Designing a minibinder against a bacterial transposase DDE domain-containing protein

The target is a bacterial transposase DDE domain-containing protein, possibly just one domain of it.

Target sequence: MKKTRFVSSDPELQLRGRLVRSLGALRKMLPGSFVERRRRCGRPNCRCADGQHLHSQYQLSVLAEGKLKTYNVPAAQAELVRHRVGLHRRFEKAAAMISALNLRRWLRQSKPREQ

Starting binder, 94 residues: MSEKRREFAEEREAKFEILQKRFREILKNGASLSELKALKELVERELAIMLRMFEYLMKNDEDEEFFDALNEIENGYDDLLDEILEEIVRLRAQ

Co-folded model of the target and the binder:
Amino acid sequence: MKKTRFVSSDPELQLRGRLVRSLGALRKMLPGSFVERRRRCGRPNCRCADGQHLHSQYQLSVLAEGKLKTYNVPAAQAELVRHRVGLHRRFEKAAAMISALNLRRWLRQSKPREQ
Amino acid sequence: MSEKRREFAEEREAKFEILQKRFREILKNGASLSELKALKELVERELAIMLRMFEYLMKNDEDEEFFDALNEIENGYDDLLDEILEEIVRLRAQ
Repeated sequence: MKKTRFVSSDPELQLRGRLVRSLGALRKMLPGSFVERRRRCGRPNCRCADGQHLHSQYQLSVLAEGKLKTYNVPAAQAELVRHRVGLHRRFEKAAAMISALNLRRWLRQSKPREQ
Repeated sequence: MSEKRREFAEEREAKFEILQKRFREILKNGASLSELKALKELVERELAIMLRMFEYLMKNDEDEEFFDALNEIENGYDDLLDEILEEIVRLRAQ
């Protein structure tokens, strides 16, 4: 057994601890949305011009400072980028669970006393 | 932690070690794209198993020992998959 940390008896705090400990594997996450689009390249002599041999185009769309920025993703990197965006989706879910848990706890601690 | 859960974790750890060793063998022998893609699929299947177990445990399961065992293995699979994908990118850039 390699565990040396304090473990609370409160199930909510145990869950929060587990969620926080799961974040380390997500450290390489990329923001935004990964999209695959099937497109013609616009060249008249390309096979894709007939609409039956479309190219795959990969994009990463990131909302930053209120503006949507779209980056082309080279096909060679598509699987890696998709994976790292997926890490971010997992991070967002964990963060939402942690914050919802903390909100419930704060609301319970704010109960008015009967006078 | 139950005996059933310990056996599950031990089986998952043993499988991870095999797949990690396979990755190192592929790199040592001159990595090919087909070998890396085949390994990627195997690692993805194992990661899916681990993530389903995490989803179950997020229902406030109190078995901290089991969670810690699975968390270490899952972290290993996340890192291994990322490394495989990086090597695929490197080969495609040649």

The site is mostly helical and rich in basic residues, including target R5, R18, R21, K28, R84 and R90, with leucines among them. The binder meets it with helices 2 and 3 and the loop between them. All structures and binding outcomes here are computed, not measured. Each trial makes substitutions in the parent, the best binder so far.

Trial 1 makes M58I in helix 2, and computed binding goes up. Methionine touches target L15, L19 and M97. Isoleucine keeps only L19, but its backbone now hydrogen-bonds to target R18. The shorter, branched side chain may seat this end of the helix better. This variant becomes the parent.

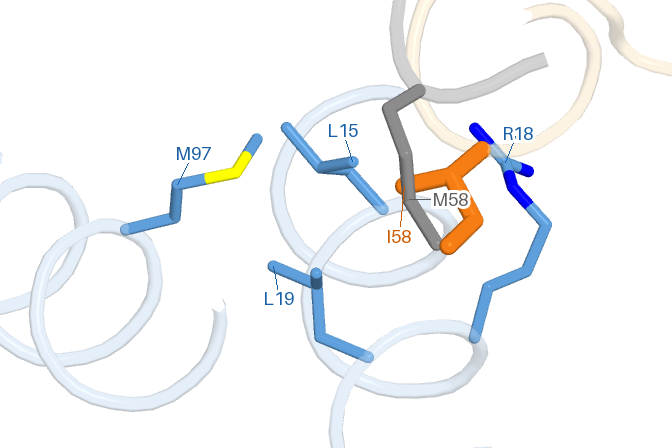
M58I beside target L15, R18, L19 and M97, with the old side chain gray, the new one orange and target residues blue. The close-ups each come from a single predicted structure, whose polar contacts are dashed; a bond that most other predictions lack is treated as absent in the text.

Trial 2 combines D61G in the loop with N75K and D78Y in helix 3. Computed binding rises. Y78 replaces aspartate's salt bridge to target R90 with a hydrogen bond and extends its packing from A25 to H83 and L87, a patch that plausibly suits a ring. K75 adds contact with target G24, and G61 keeps the backbone bond to R18. The credit cannot be divided, and all three carry forward.

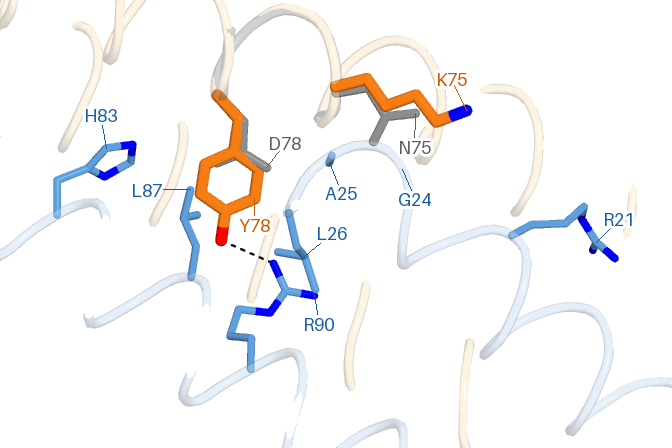
D78Y and N75K with target G24, A25, H83, L87 and R90.

With F54L, E64D and V89L in trial 3, computed binding falls sharply. L54 loses phenylalanine's contact with target S22, and L89 trades target L80 for A76. E64, early in helix 3, pairs with target R5, R18 and R21, whereas D64 holds only R18. Aspartate may be too short to span this arginine cluster.

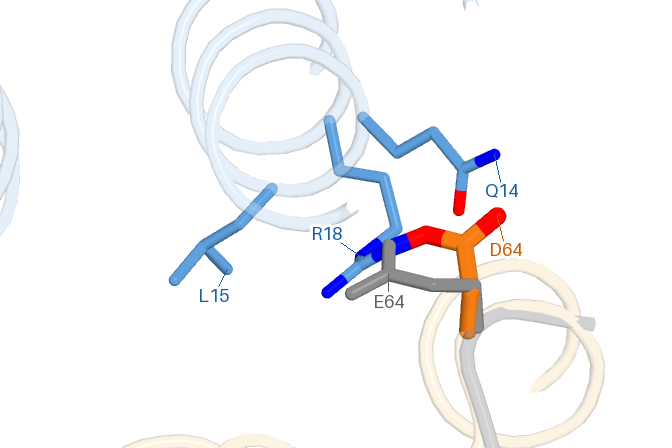
E64D near target Q14, L15 and R18, with the old binder laid onto the new pose.

Trial 4 tries L51T, E64I and E74D, and computed binding goes down. Position 51 still only grazes target R90, and D74 keeps its salt bridge there. I64 rests against target R18 without a charge to offer, and the backbone bonds from binder 57, 58 and 61 to R18 disappear. The lost glutamate is the likeliest cause.

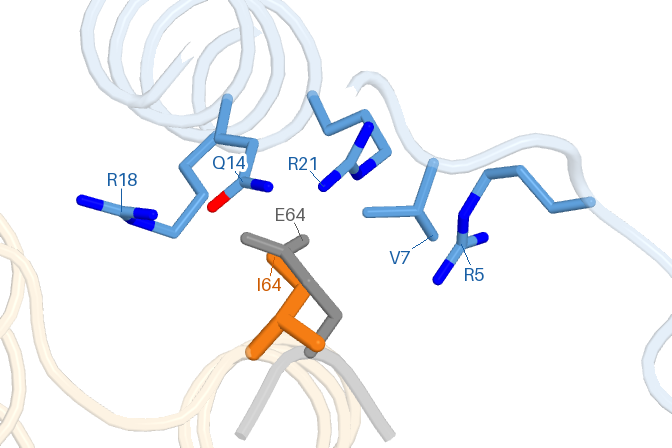
E64I among target R5, V7, R18 and R21.

A large drop in computed binding follows Y78F, L81F and D82E, all in helix 3, in trial 5. F78 keeps its packing without the hydrogen bond to target R90, F81 still meets H83, and E82 still pairs with K28 and R84. Further along, binder L85 loses H83, V89 loses L80 and R92 loses its salt bridge to E79. Added bulk at 81 or 82 may push the helix away.

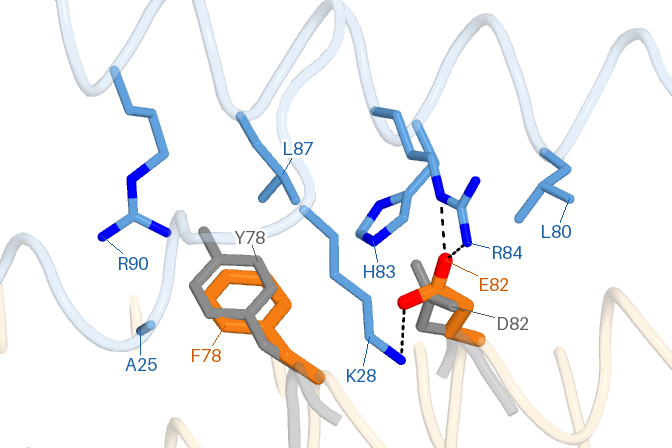
Y78F and D82E with target A25, K28, H83, R84, L87 and R90.

Trial 6 makes E55D, E64Y and L85K. Computed binding drops steeply, and no reliable pose emerges. In the parent, E55 only brushes target K93, but E64 engages the arginine cluster and L85 lies against target E79, L80 and H83. Removing that acid or charging that hydrophobic contact could each be costly.

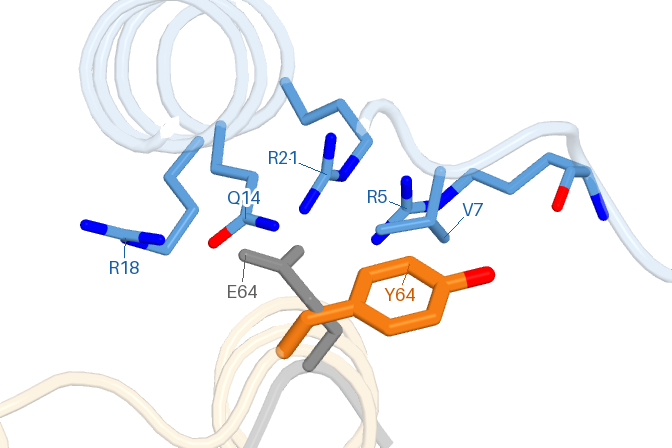
E64Y near target R5, R18 and R21, with the variant laid onto the earlier design's pose.

K40R in helix 2 stands alone in trial 7, and computed binding goes far down. Arginine keeps lysine's salt bridge to target E79, while distant links vanish, from binder L57 to target R18 and binder E64 to target R5. The local contacts do not explain the loss.

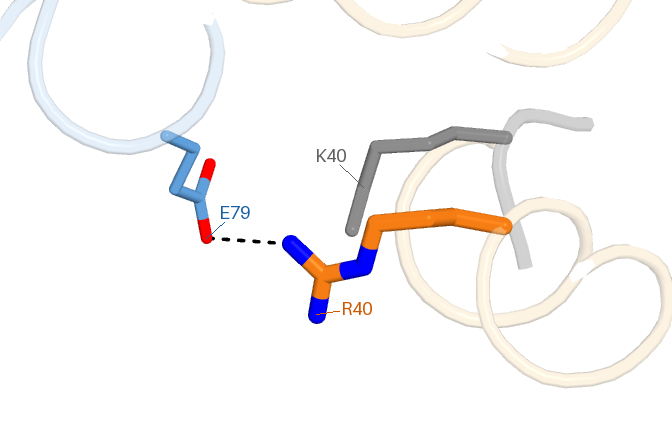
K40R opposite target E79.

In trial 8, M53Q leaves computed binding about level. Neither side chain at this helix 2 position touches the target consistently, which probably explains the tolerance. The parent keeps methionine.

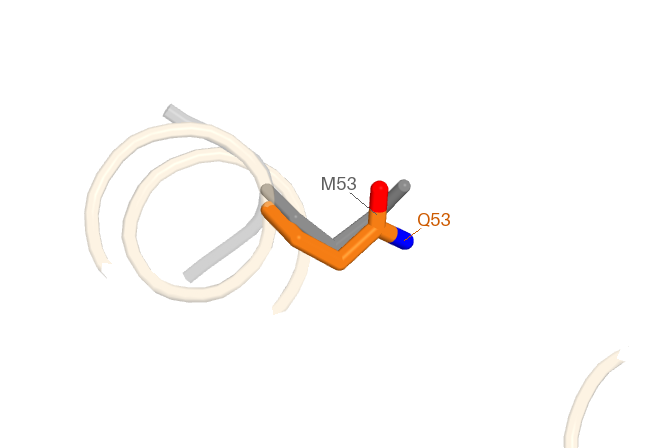
M53Q, with no target residue close enough to draw.

Trial 9 makes D68E in helix 3, lowering computed binding. Aspartate pairs with target R5 and R21. Glutamate keeps only R21, and binder E64 loses R5 as well. The charge is unchanged, so the extra length seems to upset how these acids share the arginines.

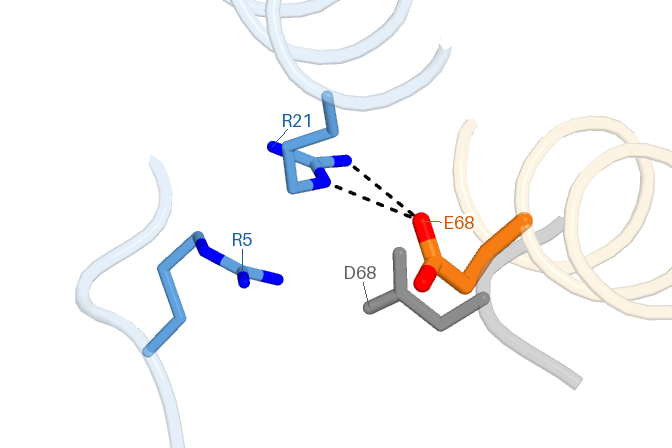
D68E beside target R5 and R21.

K40I, F67K and K75Q, in trial 10, send computed binding sharply down and leave no dependable pose. I40 cannot form the parent's salt bridge to target E79, and K67 puts a positive charge where phenylalanine lay against target R18 and R21. Either could matter, as could changing K75's contact with target G24 and A25.

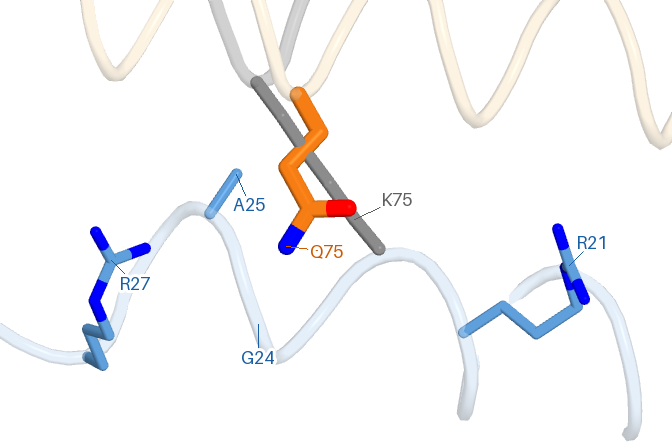
K75Q near target R21, G24, A25 and R27.

Trial 11 tests F67V alone, and computed binding falls a long way. Valine touches target R18 but no longer R21. Binder L57 and I58 lose their backbone bonds to R18, and F54 loses target S22, although E62 gains a salt bridge to R18. The broad ring probably supports the arginine side chains in a way valine cannot.

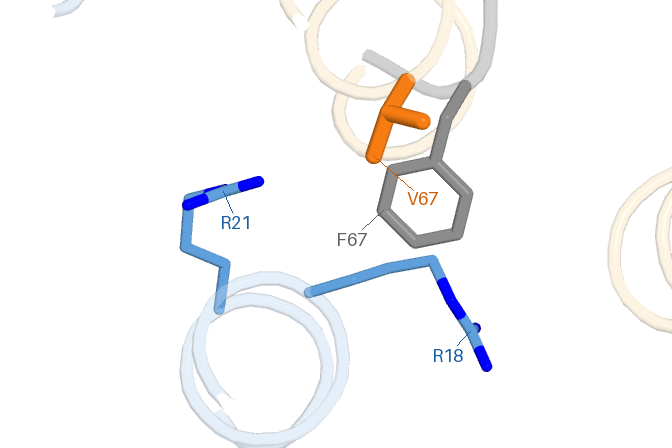
F67V against target R18 and R21.

For E55D, E86Q and V89A in trial 12, computed binding goes up. In helix 2, D55 forms a salt bridge with target R90, where glutamate only skimmed K93, and binder K59 gains contact with target M97. Q86 stays against target L80 but gives up the salt bridge to R84, and A89 keeps Q77 while leaving L80. The new pairing with R90 may outweigh these losses, though it is not tested alone. All three enter the parent.

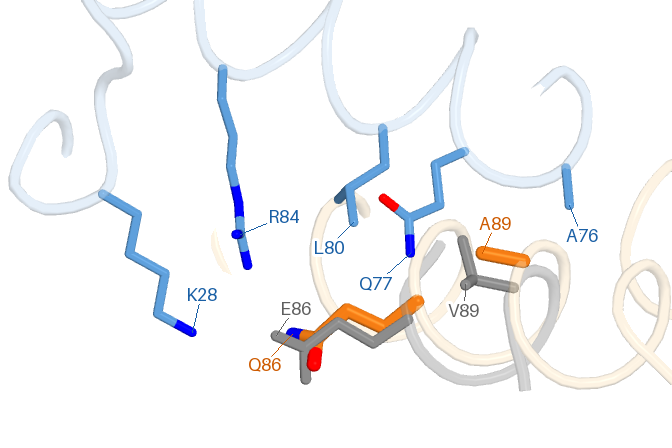
E86Q and V89A with target Q77, L80 and R84.

Trial 13, L57M in helix 2, brings no clear change in computed binding. Both residues bond to target R18 through the backbone, which a similar side chain would be expected to preserve. Leucine stays.

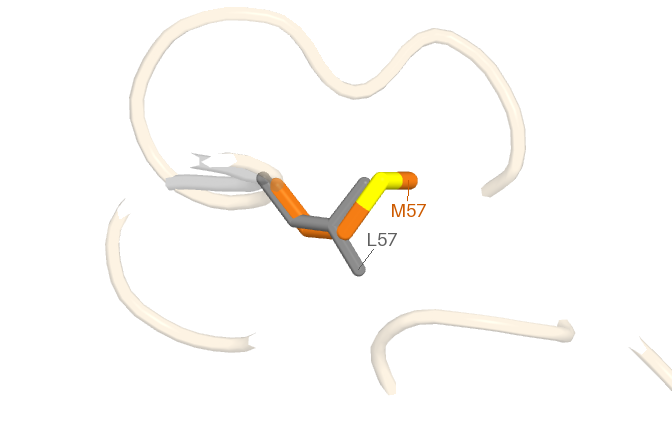
L57M, with no target residue near enough to show.

Trial 14 combines L57F, Y78Q and L85I, and computed binding drops heavily. The pose shifts and F57 loses the backbone bond to target R18. Q78 hydrogen-bonds to target R27 and the A25 backbone, abandoning tyrosine's packing on A25, L26, H83 and L87. I85 keeps target L80 but loses E79 and H83. The new polar contacts seem a poor exchange for the lost packing.

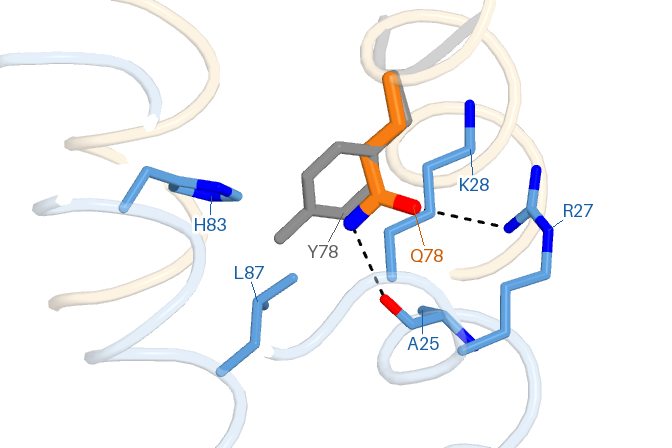
Y78Q near target A25, R27, H83 and L87, with the old binder laid onto the new pose.

In trial 15, I58M, K75N and D82E take computed binding far down. M58 regains target L15 and keeps the backbone bond to R18. N75 removes a positive charge near target R27 and bonds to the A25 backbone. Neither looks harmful from its contacts, although methionine was already the less favored residue at 58. E82 keeps the salt bridge to target R84 but loses aspartate's salt bridge to K28 and contact with H83, making it another suspect.

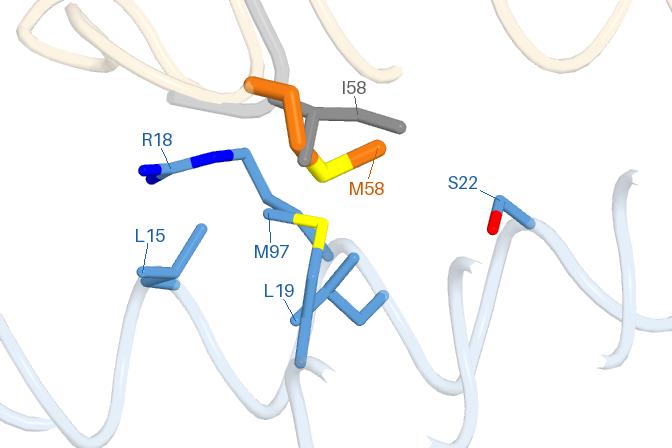
I58M with target L15, R18, L19 and M97.

Trial 16 makes L85A, and computed binding declines. Leucine spans target E79, L80 and H83, while alanine reaches only L80. Binder Y78 also loses H83, and K40 its salt bridge to E79. Leucine's bulk appears to support the neighboring contacts too.

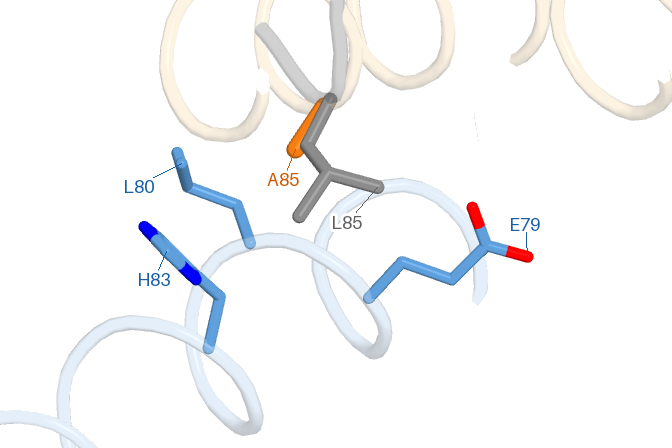
L85A facing target E79, L80 and H83.

With D55E, I58M and D82E in trial 17, computed binding again falls steeply. E55 loses the salt bridge to target R90, which binder E74 picks up. M58 adds packing on target L15 and R18 but lacks the backbone bond to R18, and E82 loses the K28 salt bridge and H83 contact. D82E has accompanied a large fall each time, though never on its own.

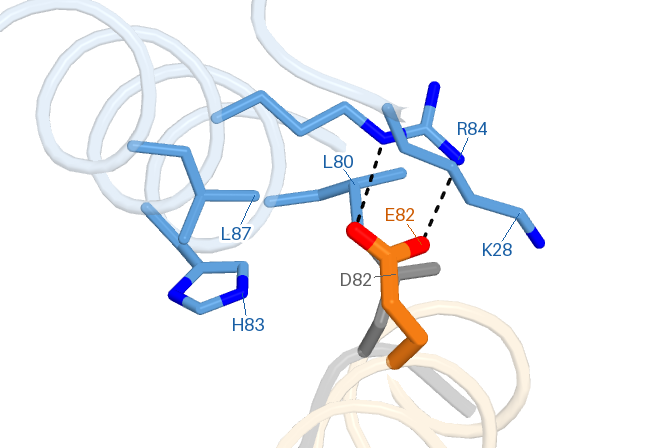
D82E among target K28, H83 and R84.

Trial 18 isolates Y78F, and computed binding holds about steady. Phenylalanine loses the hydrogen bond to target R90 but still covers A25, L26, H83 and L87. The ring therefore seems to matter more than the hydroxyl, which points to L81F or D82E for the fall in trial 5. Tyrosine stays.

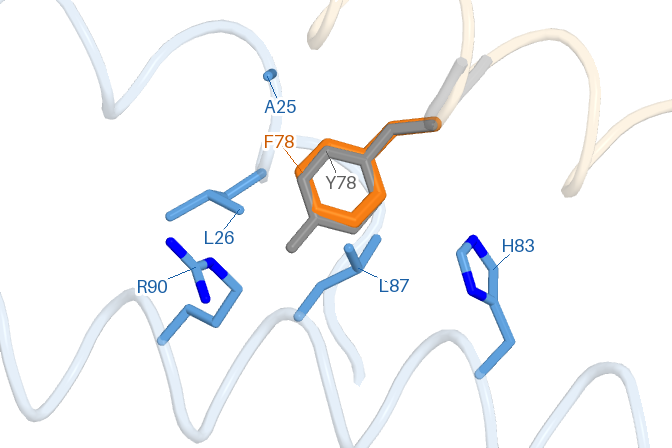
Y78F with target A25, L26, H83, L87 and R90.

The best design is the parent from trial 12, carrying E55D, M58I, D61G, N75K, D78Y, E86Q and V89A. Its computed binding is far above that of the start, and its interface is predicted with confidence.

Final binder: MSEKRREFAEEREAKFEILQKRFREILKNGASLSELKALKELVERELAIMLRMFDYLIKNGEDEEFFDALNEIEKGYYDLLDEILQEIARLRAQ

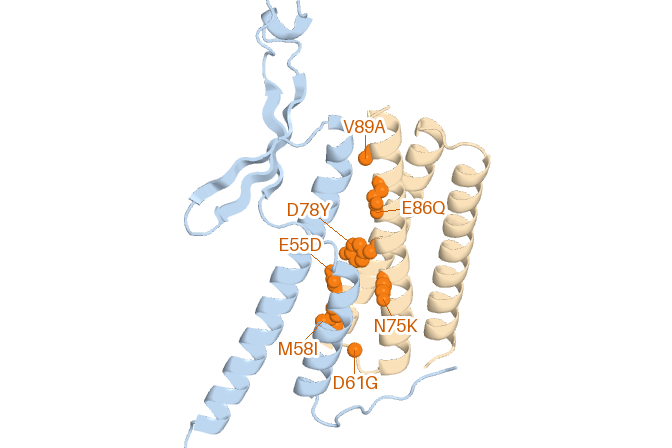
The final complex, with the target pale blue, the binder pale orange and side chains that differ from the start as orange spheres.

The predictions favor a binder that meets this target's basic residues with acids of the right length. At target R5, R18 and R21, that means glutamate at binder 64 and aspartate at 68, with phenylalanine at 67 and isoleucine at 58, whose backbone joins those of 57 and 61 in holding R18. Aspartates also appear suited to binder 55, facing target R90, and 82, facing K28 and R84, although these preferences, like that at 64, come from combined substitutions.

Around target H83, the predictions favor an aromatic ring at binder 78, either tyrosine or phenylalanine, and leucine at 85, with lysine at 40 pairing with target E79. Binder 53 tolerates glutamine and 57 tolerates methionine. They disfavor shrinking 67 or 85, removing the acid at 64, and assuming that equal charge makes a safe swap: K40R and D68E each lower computed binding alone.